Engineer: Let's open on an arginine. It is the most distinctive feature of this site, a positive charge in a loop just past the end of a helix. The target is a DUF3307 domain-containing protein from Actinomycetes, and the binder is an antibody Fv. Here are the starting sequences.
Target: MVFEGFLAHLAGDFLIQSEWMASKKTQRWWPAIVHGLTYTLPFLFITQSPWALAVISGTHIVIDRYRLARYVVWLKNWIAPRGWNPPWAKCTATGYPPEKEPGFAIGLLIVADNTMHLVINSVALTCLV
Starting VH and VL: VH: EVQLVQSGAEVKKPGASVKVSCKASGYYYYDPLFHWVRQAPGQGLEWMGRIDFDFDTTNYAQKFQGRVTMTRDTSISTAYMELSRLRSDDTAVYYCARYYYFYWGQGTLVTVSS VL: QSVLTQPPSVSEAPRQRVTISCSGSSSYIEKYDIHWYQQLPGKAPKLLIYYNNKRPAGVSDRFSGSKSGTSASLAISGLQSEDEADYYCAALDYERETAVFGGGTKLTVL

This is the structural model for those sequences.
Amino acid sequence: MVFEGFLAHLAGDFLIQSEWMASKKTQRWWPAIVHGLTYTLPFLFITQSPWALAVISGTHIVIDRYRLARYVVWLKNWIAPRGWNPPWAKCTATGYPPEKEPGFAIGLLIVADNTMHLVINSVALTCLV
Amino acid sequence: EVQLVQSGAEVKKPGASVKVSCKASGYYYYDPLFHWVRQAPGQGLEWMGRIDFDFDTTNYAQKFQGRVTMTRDTSISTAYMELSRLRSDDTAVYYCARYYYFYWGQGTLVTVSS
Amino acid sequence: QSVLTQPPSVSEAPRQRVTISCSGSSSYIEKYDIHWYQQLPGKAPKLLIYYNNKRPAGVSDRFSGSKSGTSASLAISGLQSEDEADYYCAALDYERETAVFGGGTKLTVL
Repeated sequence: MVFEGFLAHLAGDFLIQSEWMASKKTQRWWPAIVHGLTYTLPFLFITQSPWALAVISGTHIVIDRYRLARYVVWLKNWIAPRGWNPPWAKCTATGYPPEKEPGFAIGLLIVADNTMHLVINSVALTCLV
Repeated sequence: EVQLVQSGAEVKKPGASVKVSCKASGYYYYDPLFHWVRQAPGQGLEWMGRIDFDFDTTNYAQKFQGRVTMTRDTSISTAYMELSRLRSDDTAVYYCARYYYFYWGQGTLVTVSS
Repeated sequence: QSVLTQPPSVSEAPRQRVTISCSGSSSYIEKYDIHWYQQLPGKAPKLLIYYNNKRPAGVSDRFSGSKSGTSASLAISGLQSEDEADYYCAALDYERETAVFGGGTKLTVL
């Protein structure tokens, strides 16, 4: 179930997601909702639980619409030792501070975003099915 | 790579308003902050203000308070800067910038003829 | 009139090294990260140095930055005719979400 959830996530984000969804989901609700709902389609092969599917789609819609991974990246550094915990004002683009090279920061943010979705989906598939 | 494409040059009379657009396209990096900077002919760079796309909040330089309005249209990734009650000393190239001023638009020349 | 002070012009011969200074109050320079921009004639500013001494991808290692005490410096080695431009330092105040630019320095390659 967790491994099938991993494959379903990859299918939803990298095989089903159109360029329109990817480019517009952070700006408008409609592309975010369309992406979240179509992202959830592969999970129908894993479960019919309306609770699990609602959590998987709903969290994906909201996280993508507001780019919430940035806040998680920033917050994980907030508890770091002095000098390693930059203010949010320096981190608004990626959650990482501007001294980190932009391409690398974006890559890490993408990994963080995918990790958030995978963790949430795994909890939904194990606890709400 | 971020691409910032601004609206074309404009000629205005004193007392009029101008609205310059800045569209972000073909980019991987999203930063909610759009900054506006102008440069009078032969002069340096002057910060005007910024708009936060996530919260629709603005912060203007004191010099432009009451004359500048910055807005956004998130559906087309476009920021707008409107400057009212134009004077001849508002003649300048107006730039937008993003990602901590890493990326700049091509500039929009606004000429205010007396 | 700028909080950040730059010399109005500098000049040097090809293949030599030039340094452009950016000074301000000691509390200001120490507090903020300094960025450097190149503006070719008729073009938009282009980032050369961020966070005092880092180069973005695609910027030659001929450009370097440093900051100490009351000033920051941009150094350009191996000068080429293409380096003739205006150079600006900037201090970003992330807390107030504002930016302050130096007055600019015109570089002439003799």

Analyst: That arginine is the target's R67. Around it lie R65, Y66 and K90, the acidic pair E99 and E101, and greasier spots such as I106 and P102. Antibody positions are counted straight along each chain, not by an antibody scheme. Nothing here has been measured in a binding experiment: structures and effects alike are computed.

Engineer: The first mutant carries three VH mutations: Y to L at position 29 and Y to D at position 30, both in CDR-H1, and D to L at position 54 in CDR-H2. What do the old residues touch?

Analyst: That can't be said, because the starting design has no pose trustworthy enough to assign contacts. The mutant is predicted to diminish binding, so the start remains the incumbent. Its own pose is equally uncertain. With three changes at once and no reliable contacts, the cause stays open.

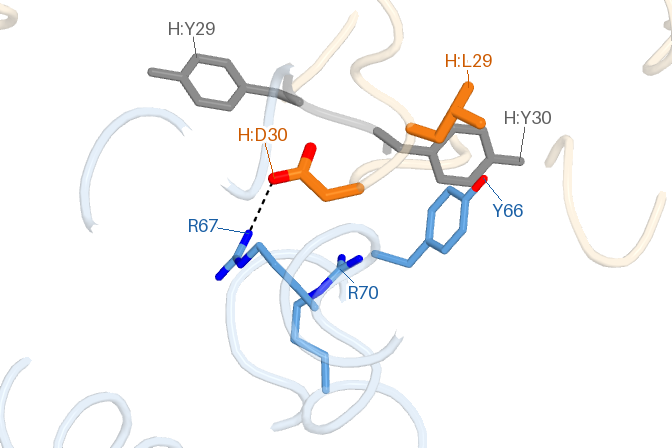
Y to L at VH position 29 and Y to D at VH position 30, with the old side chains in gray, the new ones in orange and the target's Y66, R67 and R70 in blue; the old binder is laid onto the new pose. In every panel, a dashed line is a polar contact in that particular model; the description keeps to bonds found in a majority of the models.

Engineer: Next, Y to N at VH position 29, F to Y at VH position 102 in CDR-H3, and K to Q at VL position 54 in CDR-L2.

Analyst: The old contacts are still unknown. This mutant, too, is expected to be a weaker binder than the incumbent, and all three mutations are dropped. The new pose is no clearer, so none of the three can be singled out.

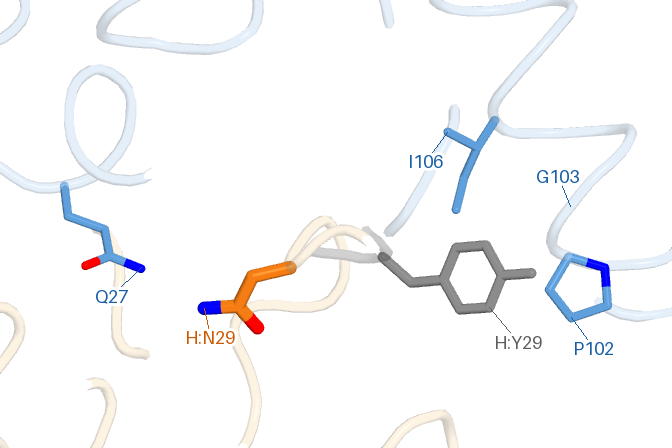
Y to N at VH position 29, shown with the target's Q27, P102, G103 and I106.

Engineer: What about a single mutation, Y to R at VH position 100, in CDR-H3?

Analyst: What Y100 touches in the incumbent is unresolved as well. The arginine is predicted to be harmful, and tyrosine stays. No dependable contacts appear for R100. One plausible reason is charge: the site already holds several positive residues, which would tend to repel another.

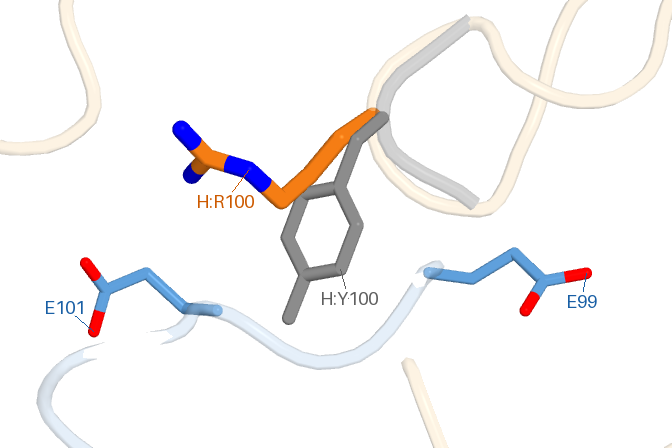
Y to R at VH position 100, shown with the target's E99 and E101, the old binder laid onto the new pose.

Engineer: Now P to N at VH position 32, in CDR-H1.

Analyst: P32 has no reliable contacts to compare with. The mutant is predicted to boost binding and becomes the incumbent, so N32 is carried forward. The asparagine makes only slight contact with the target's R67. A polar side chain plausibly suits charged surroundings better than proline does, but so thin a contact hardly explains the gain.

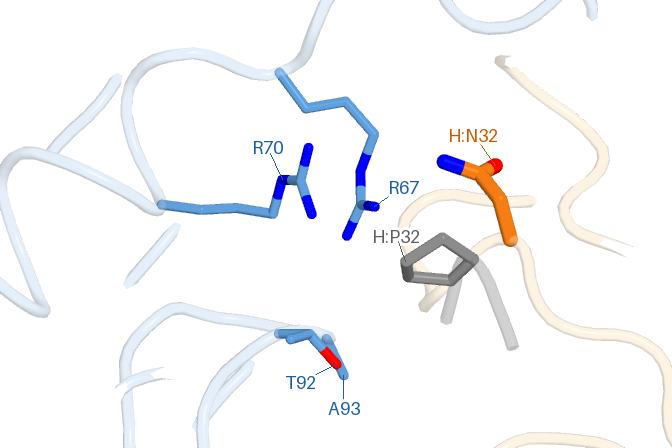
P to N at VH position 32, shown with the target's R67, R70, T92 and A93.

Engineer: Two VL mutations come together next: D to L at position 33 in CDR-L1, and Y to H at position 50 in the framework.

Analyst: In the incumbent, VL D33 forms a salt bridge with the target's K90, while VL Y50 lies against the target's E99. Binding is predicted to fall sharply, and the incumbent stands. Neither new residue has a dependable contact. Leucine has no charge to offer K90, which probably hurts, but the pair can't be separated.

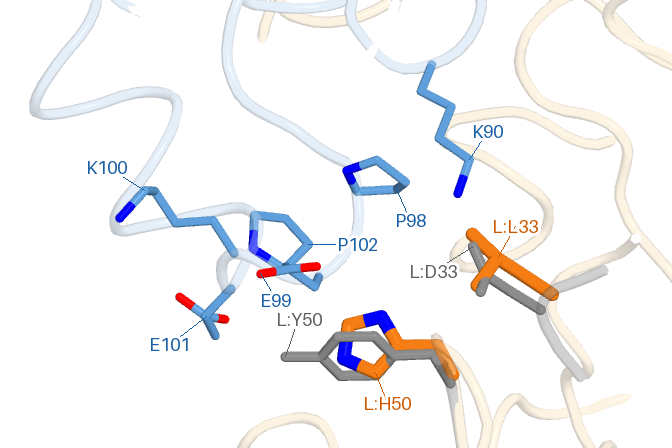
D to L at VL position 33 and Y to H at VL position 50, shown with the target's K90, P98, E99, K100, E101 and P102, the mutant laid onto the earlier design's pose.

Engineer: Y to F at VL position 94, in CDR-L3, removes only a hydroxyl. Does that matter?

Analyst: VL Y94 nestles against the target's A89, K90 and P98. The phenylalanine mutant is expected to be a weaker binder, so Y94 stays. Its pose is no longer reliable. The hydroxyl seems to count, yet no hydrogen bond from it is seen in the incumbent, so the contacts leave the loss unexplained.

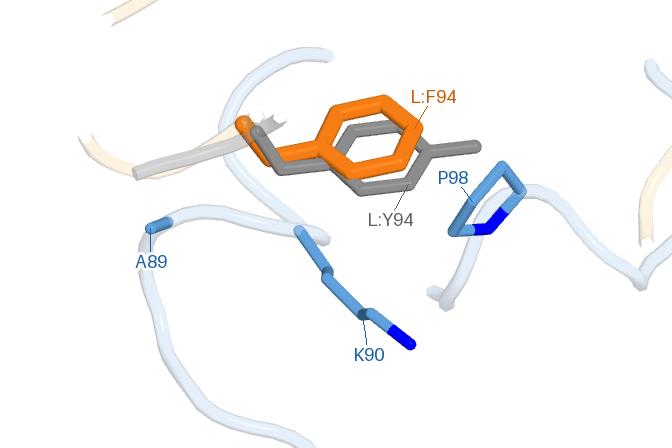
Y to F at VL position 94, shown with the target's A89, K90 and P98.

Engineer: Back to CDR-H2, with D to S at VH position 54.

Analyst: D54 only grazes the target's T26 and R65. The mutation is predicted to be helpful, and S54 joins N32 in the new incumbent. The serine side chain hydrogen-bonds to the backbone of T26, and the serine's own backbone hydrogen-bonds to R65. Elsewhere, the backbones of VH Y29 and T74 gain hydrogen bonds to the target's R67 and K24, and VH N32 gains one to Q27. In exchange, VH Y27 leaves E19, Y30 loses a backbone hydrogen bond to R67, and S75 leaves R28. Charge alone would favor aspartate beside R65, so the likelier advantage is a small polar side chain that fits and still hydrogen-bonds.

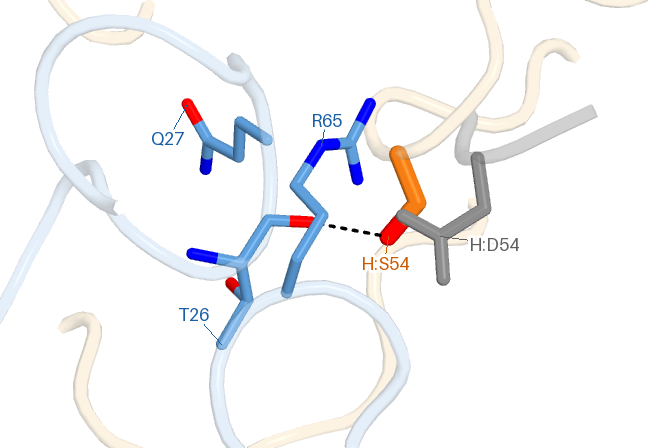
D to S at VH position 54, shown with the target's T26, Q27 and R65.

Engineer: This mutant pairs F to N at VH position 55, in CDR-H2, with Y to I at VH position 99, in CDR-H3.

Analyst: F55 stacks on the target's Y66, and Y99 rests on A93 and P102. Together the mutations are predicted to be severely harmful, and both are rejected. Neither N55 nor I99 has a contact that can be trusted. Each swap removes an aromatic ring from an apolar contact, a likely cost, though the shares are unknown.

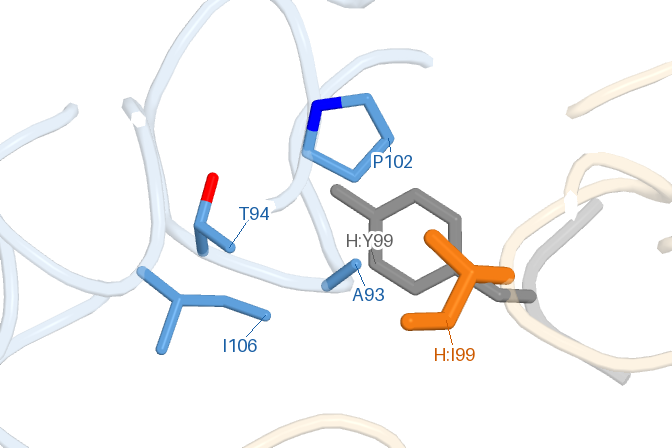
Y to I at VH position 99, shown with the target's A93, T94, P102 and I106.

Engineer: And Y to N at VH position 30, on its own?

Analyst: Y30 has light contact with the target's R67 and I106. The mutation is predicted to be harmless, neither gain nor loss, so the incumbent keeps Y30. N30 makes a backbone hydrogen bond to R67, which may offset the touch lost at I106.

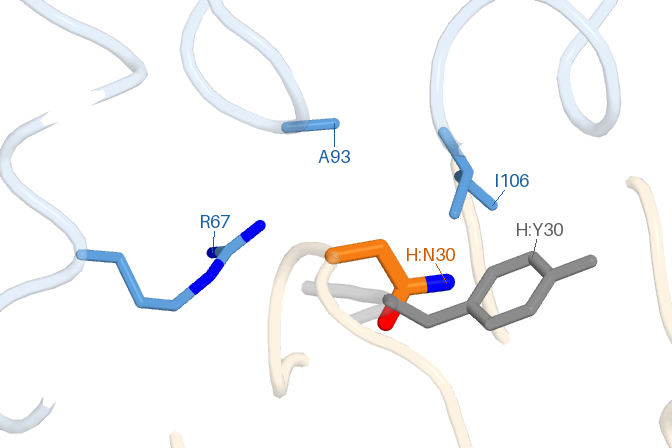
Y to N at VH position 30, shown with the target's R67, A93 and I106.

Engineer: Position 30 again, now Y to G, along with F to L at VH position 55.

Analyst: The starting points are the same: Y30 lightly on R67 and I106, F55 against Y66. This mutant is expected to be a stronger binder, and G30 and L55 are carried forward. G30 makes a backbone hydrogen bond to R67, L55 keeps a faint contact with Y66, and S54 adds a hydrogen bond to R65. VH Y29 gives up its packing on I106 and a hydrogen bond to D113. Glycine's lack of bulk may help, but this pair doesn't show which mutation matters.

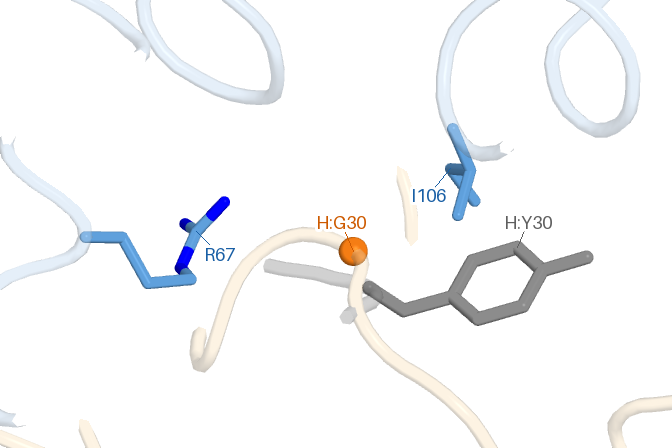
Y to G at VH position 30, shown with the target's R67 and I106.

Engineer: F to Y at VH position 102 returns, this time alone.

Analyst: F102 sits against the target's P102. The tyrosine is predicted to diminish binding, so phenylalanine remains. Y102 still packs on that proline, and VH Y27 and L55 even pick up S23 and Y66. On the light chain, though, VL Y50 loses its hydrogen bond to the backbone of E99, and VL K54 loses its packing on E99. An added hydroxyl may sit poorly beside an apolar proline.

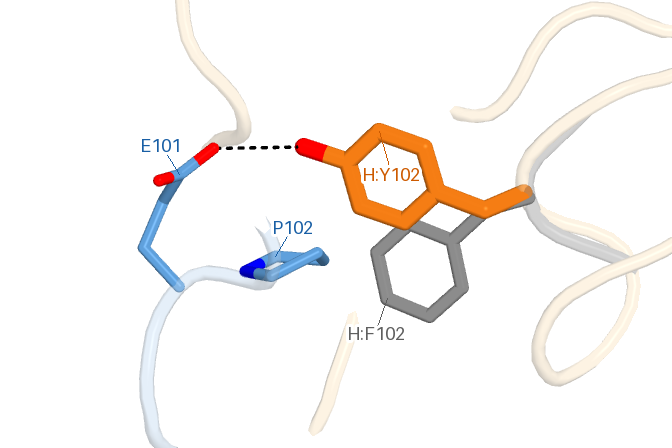
F to Y at VH position 102, shown with the target's E101 and P102.

Engineer: Two hydroxyls go next: Y to F at VH position 28 in CDR-H1, and Y to F at VH position 103 in CDR-H3.

Analyst: Y28 packs on the target's I106, and Y103 just reaches P102. Binding is predicted to stay about level, so neither mutation is adopted. F28 still packs on I106, while F103 has no lasting contact. VH Y27, VH Y29 and VL Y94 gain packing on S23, I106 and P98. The same two light-chain contacts with E99 vanish as in the previous mutant, so their loss alone doesn't settle an outcome. Against an isoleucine, the ring probably matters more than the hydroxyl.

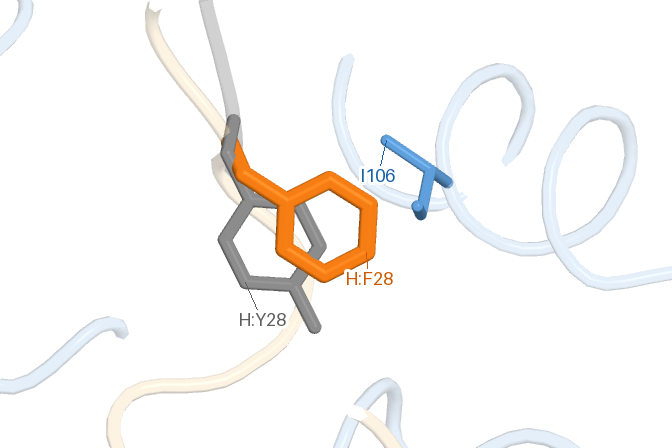
Y to F at VH position 28, shown with the target's I106.

Engineer: Now three together: Y to I at VH position 27, Y to F at VH position 28, and E to Q at VL position 97 in CDR-L3.

Analyst: Y27 brushes the target's E19, Y28 packs on I106, and VL E97 has no steady contact. The trio is predicted to boost binding, and all three mutations enter the incumbent. I27 packs on E19 and S23, F28 holds its place on I106, and Q97 still touches nothing steadily. VH N32 gains a hydrogen bond to T26, while VH Y100 loses one to T92. The fuller packing of I27 is a plausible contributor, but the credit can't be divided.

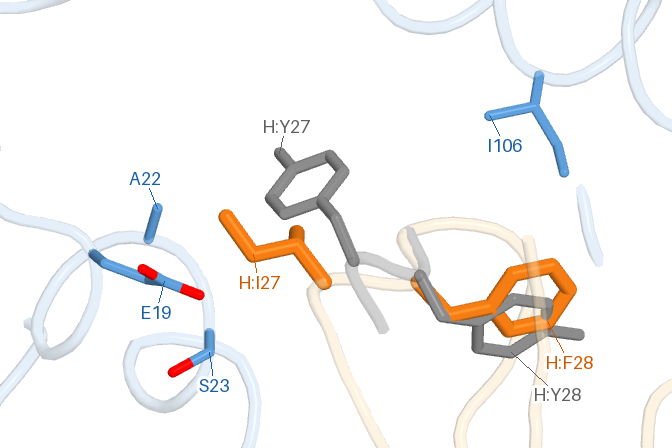
Y to I at VH position 27 and Y to F at VH position 28, shown with the target's E19, A22, S23 and I106.

Engineer: Suppose the glycine is reversed: G to Y at VH position 30.

Analyst: G30 contributes a backbone hydrogen bond to the target's R67. Putting tyrosine back is predicted to be strongly harmful, so G30 stays. Y30 keeps that hydrogen bond and even packs on I106, and VH Y100 gains a hydrogen bond to the backbone of K90. But VH I27 loses S23, and VH Y29 loses its packing on R67 and L109. The bulky ring probably crowds its neighbors.

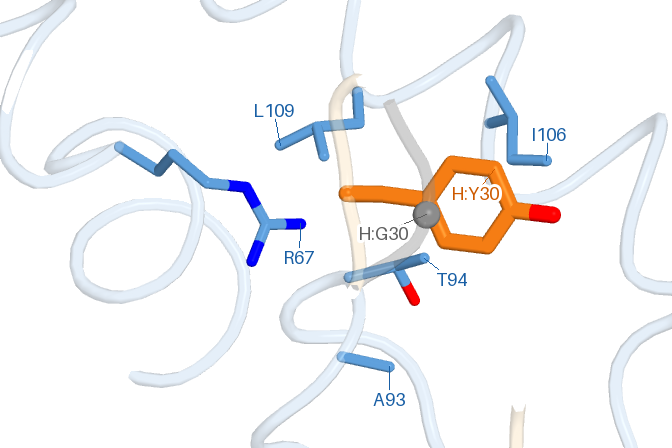
G to Y at VH position 30, shown with the target's R67, A93, T94, I106 and L109.

Engineer: So which design is the overall best?

Analyst: The one with I27, F28, G30, N32, S54 and L55 in VH and Q97 in VL. It is predicted to bind far more strongly than the start, and its modelled interface is now a confident one.
Best VH and VL: VH: EVQLVQSGAEVKKPGASVKVSCKASGIFYGDNLFHWVRQAPGQGLEWMGRIDFSLDTTNYAQKFQGRVTMTRDTSISTAYMELSRLRSDDTAVYYCARYYYFYWGQGTLVTVSS VL: QSVLTQPPSVSEAPRQRVTISCSGSSSYIEKYDIHWYQQLPGKAPKLLIYYNNKRPAGVSDRFSGSKSGTSASLAISGLQSEDEADYYCAALDYERQTAVFGGGTKLTVL

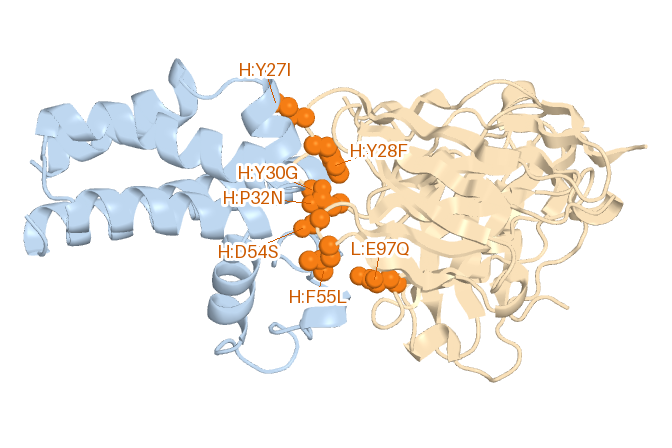
The whole complex of the final design, with the target in pale blue, the binder in pale orange and the side chains that differ from the start as orange spheres.

Engineer: What does this target want from a binder, then?

Analyst: Around R67, the predictions favor a compact CDR-H1. Glycine at VH 30 leaves room for Y29, which packs on T26, R67, L109 and I110; tyrosine at 30 is costly in the latest background, though it matched asparagine in an earlier one. N32 is favored over proline and hydrogen-bonds to T26 and Q27. Apolar I27 and F28 suit E19, S23 and I106, but their benefit was seen only in combination.

In CDR-H2, a small hydrogen-bonding serine at 54 is favored over aspartate for T26 and R65. Position 55 is less certain, as leucine and asparagine were each tried only alongside another mutation.

CDR-H3 wants aromatics against A93 and P102: Y100 rather than arginine, F102 rather than tyrosine and, less certainly, Y99.

On the light chain, keep Y94 against A89, K90 and P98. An acid at D33 to pair with K90, and Y50 beside E99, also look important, though they were only tested together. What the predictions warn against is added positive charge at VH 100, bulk at VH 30, and trading away the tyrosine at VL 94, even for phenylalanine.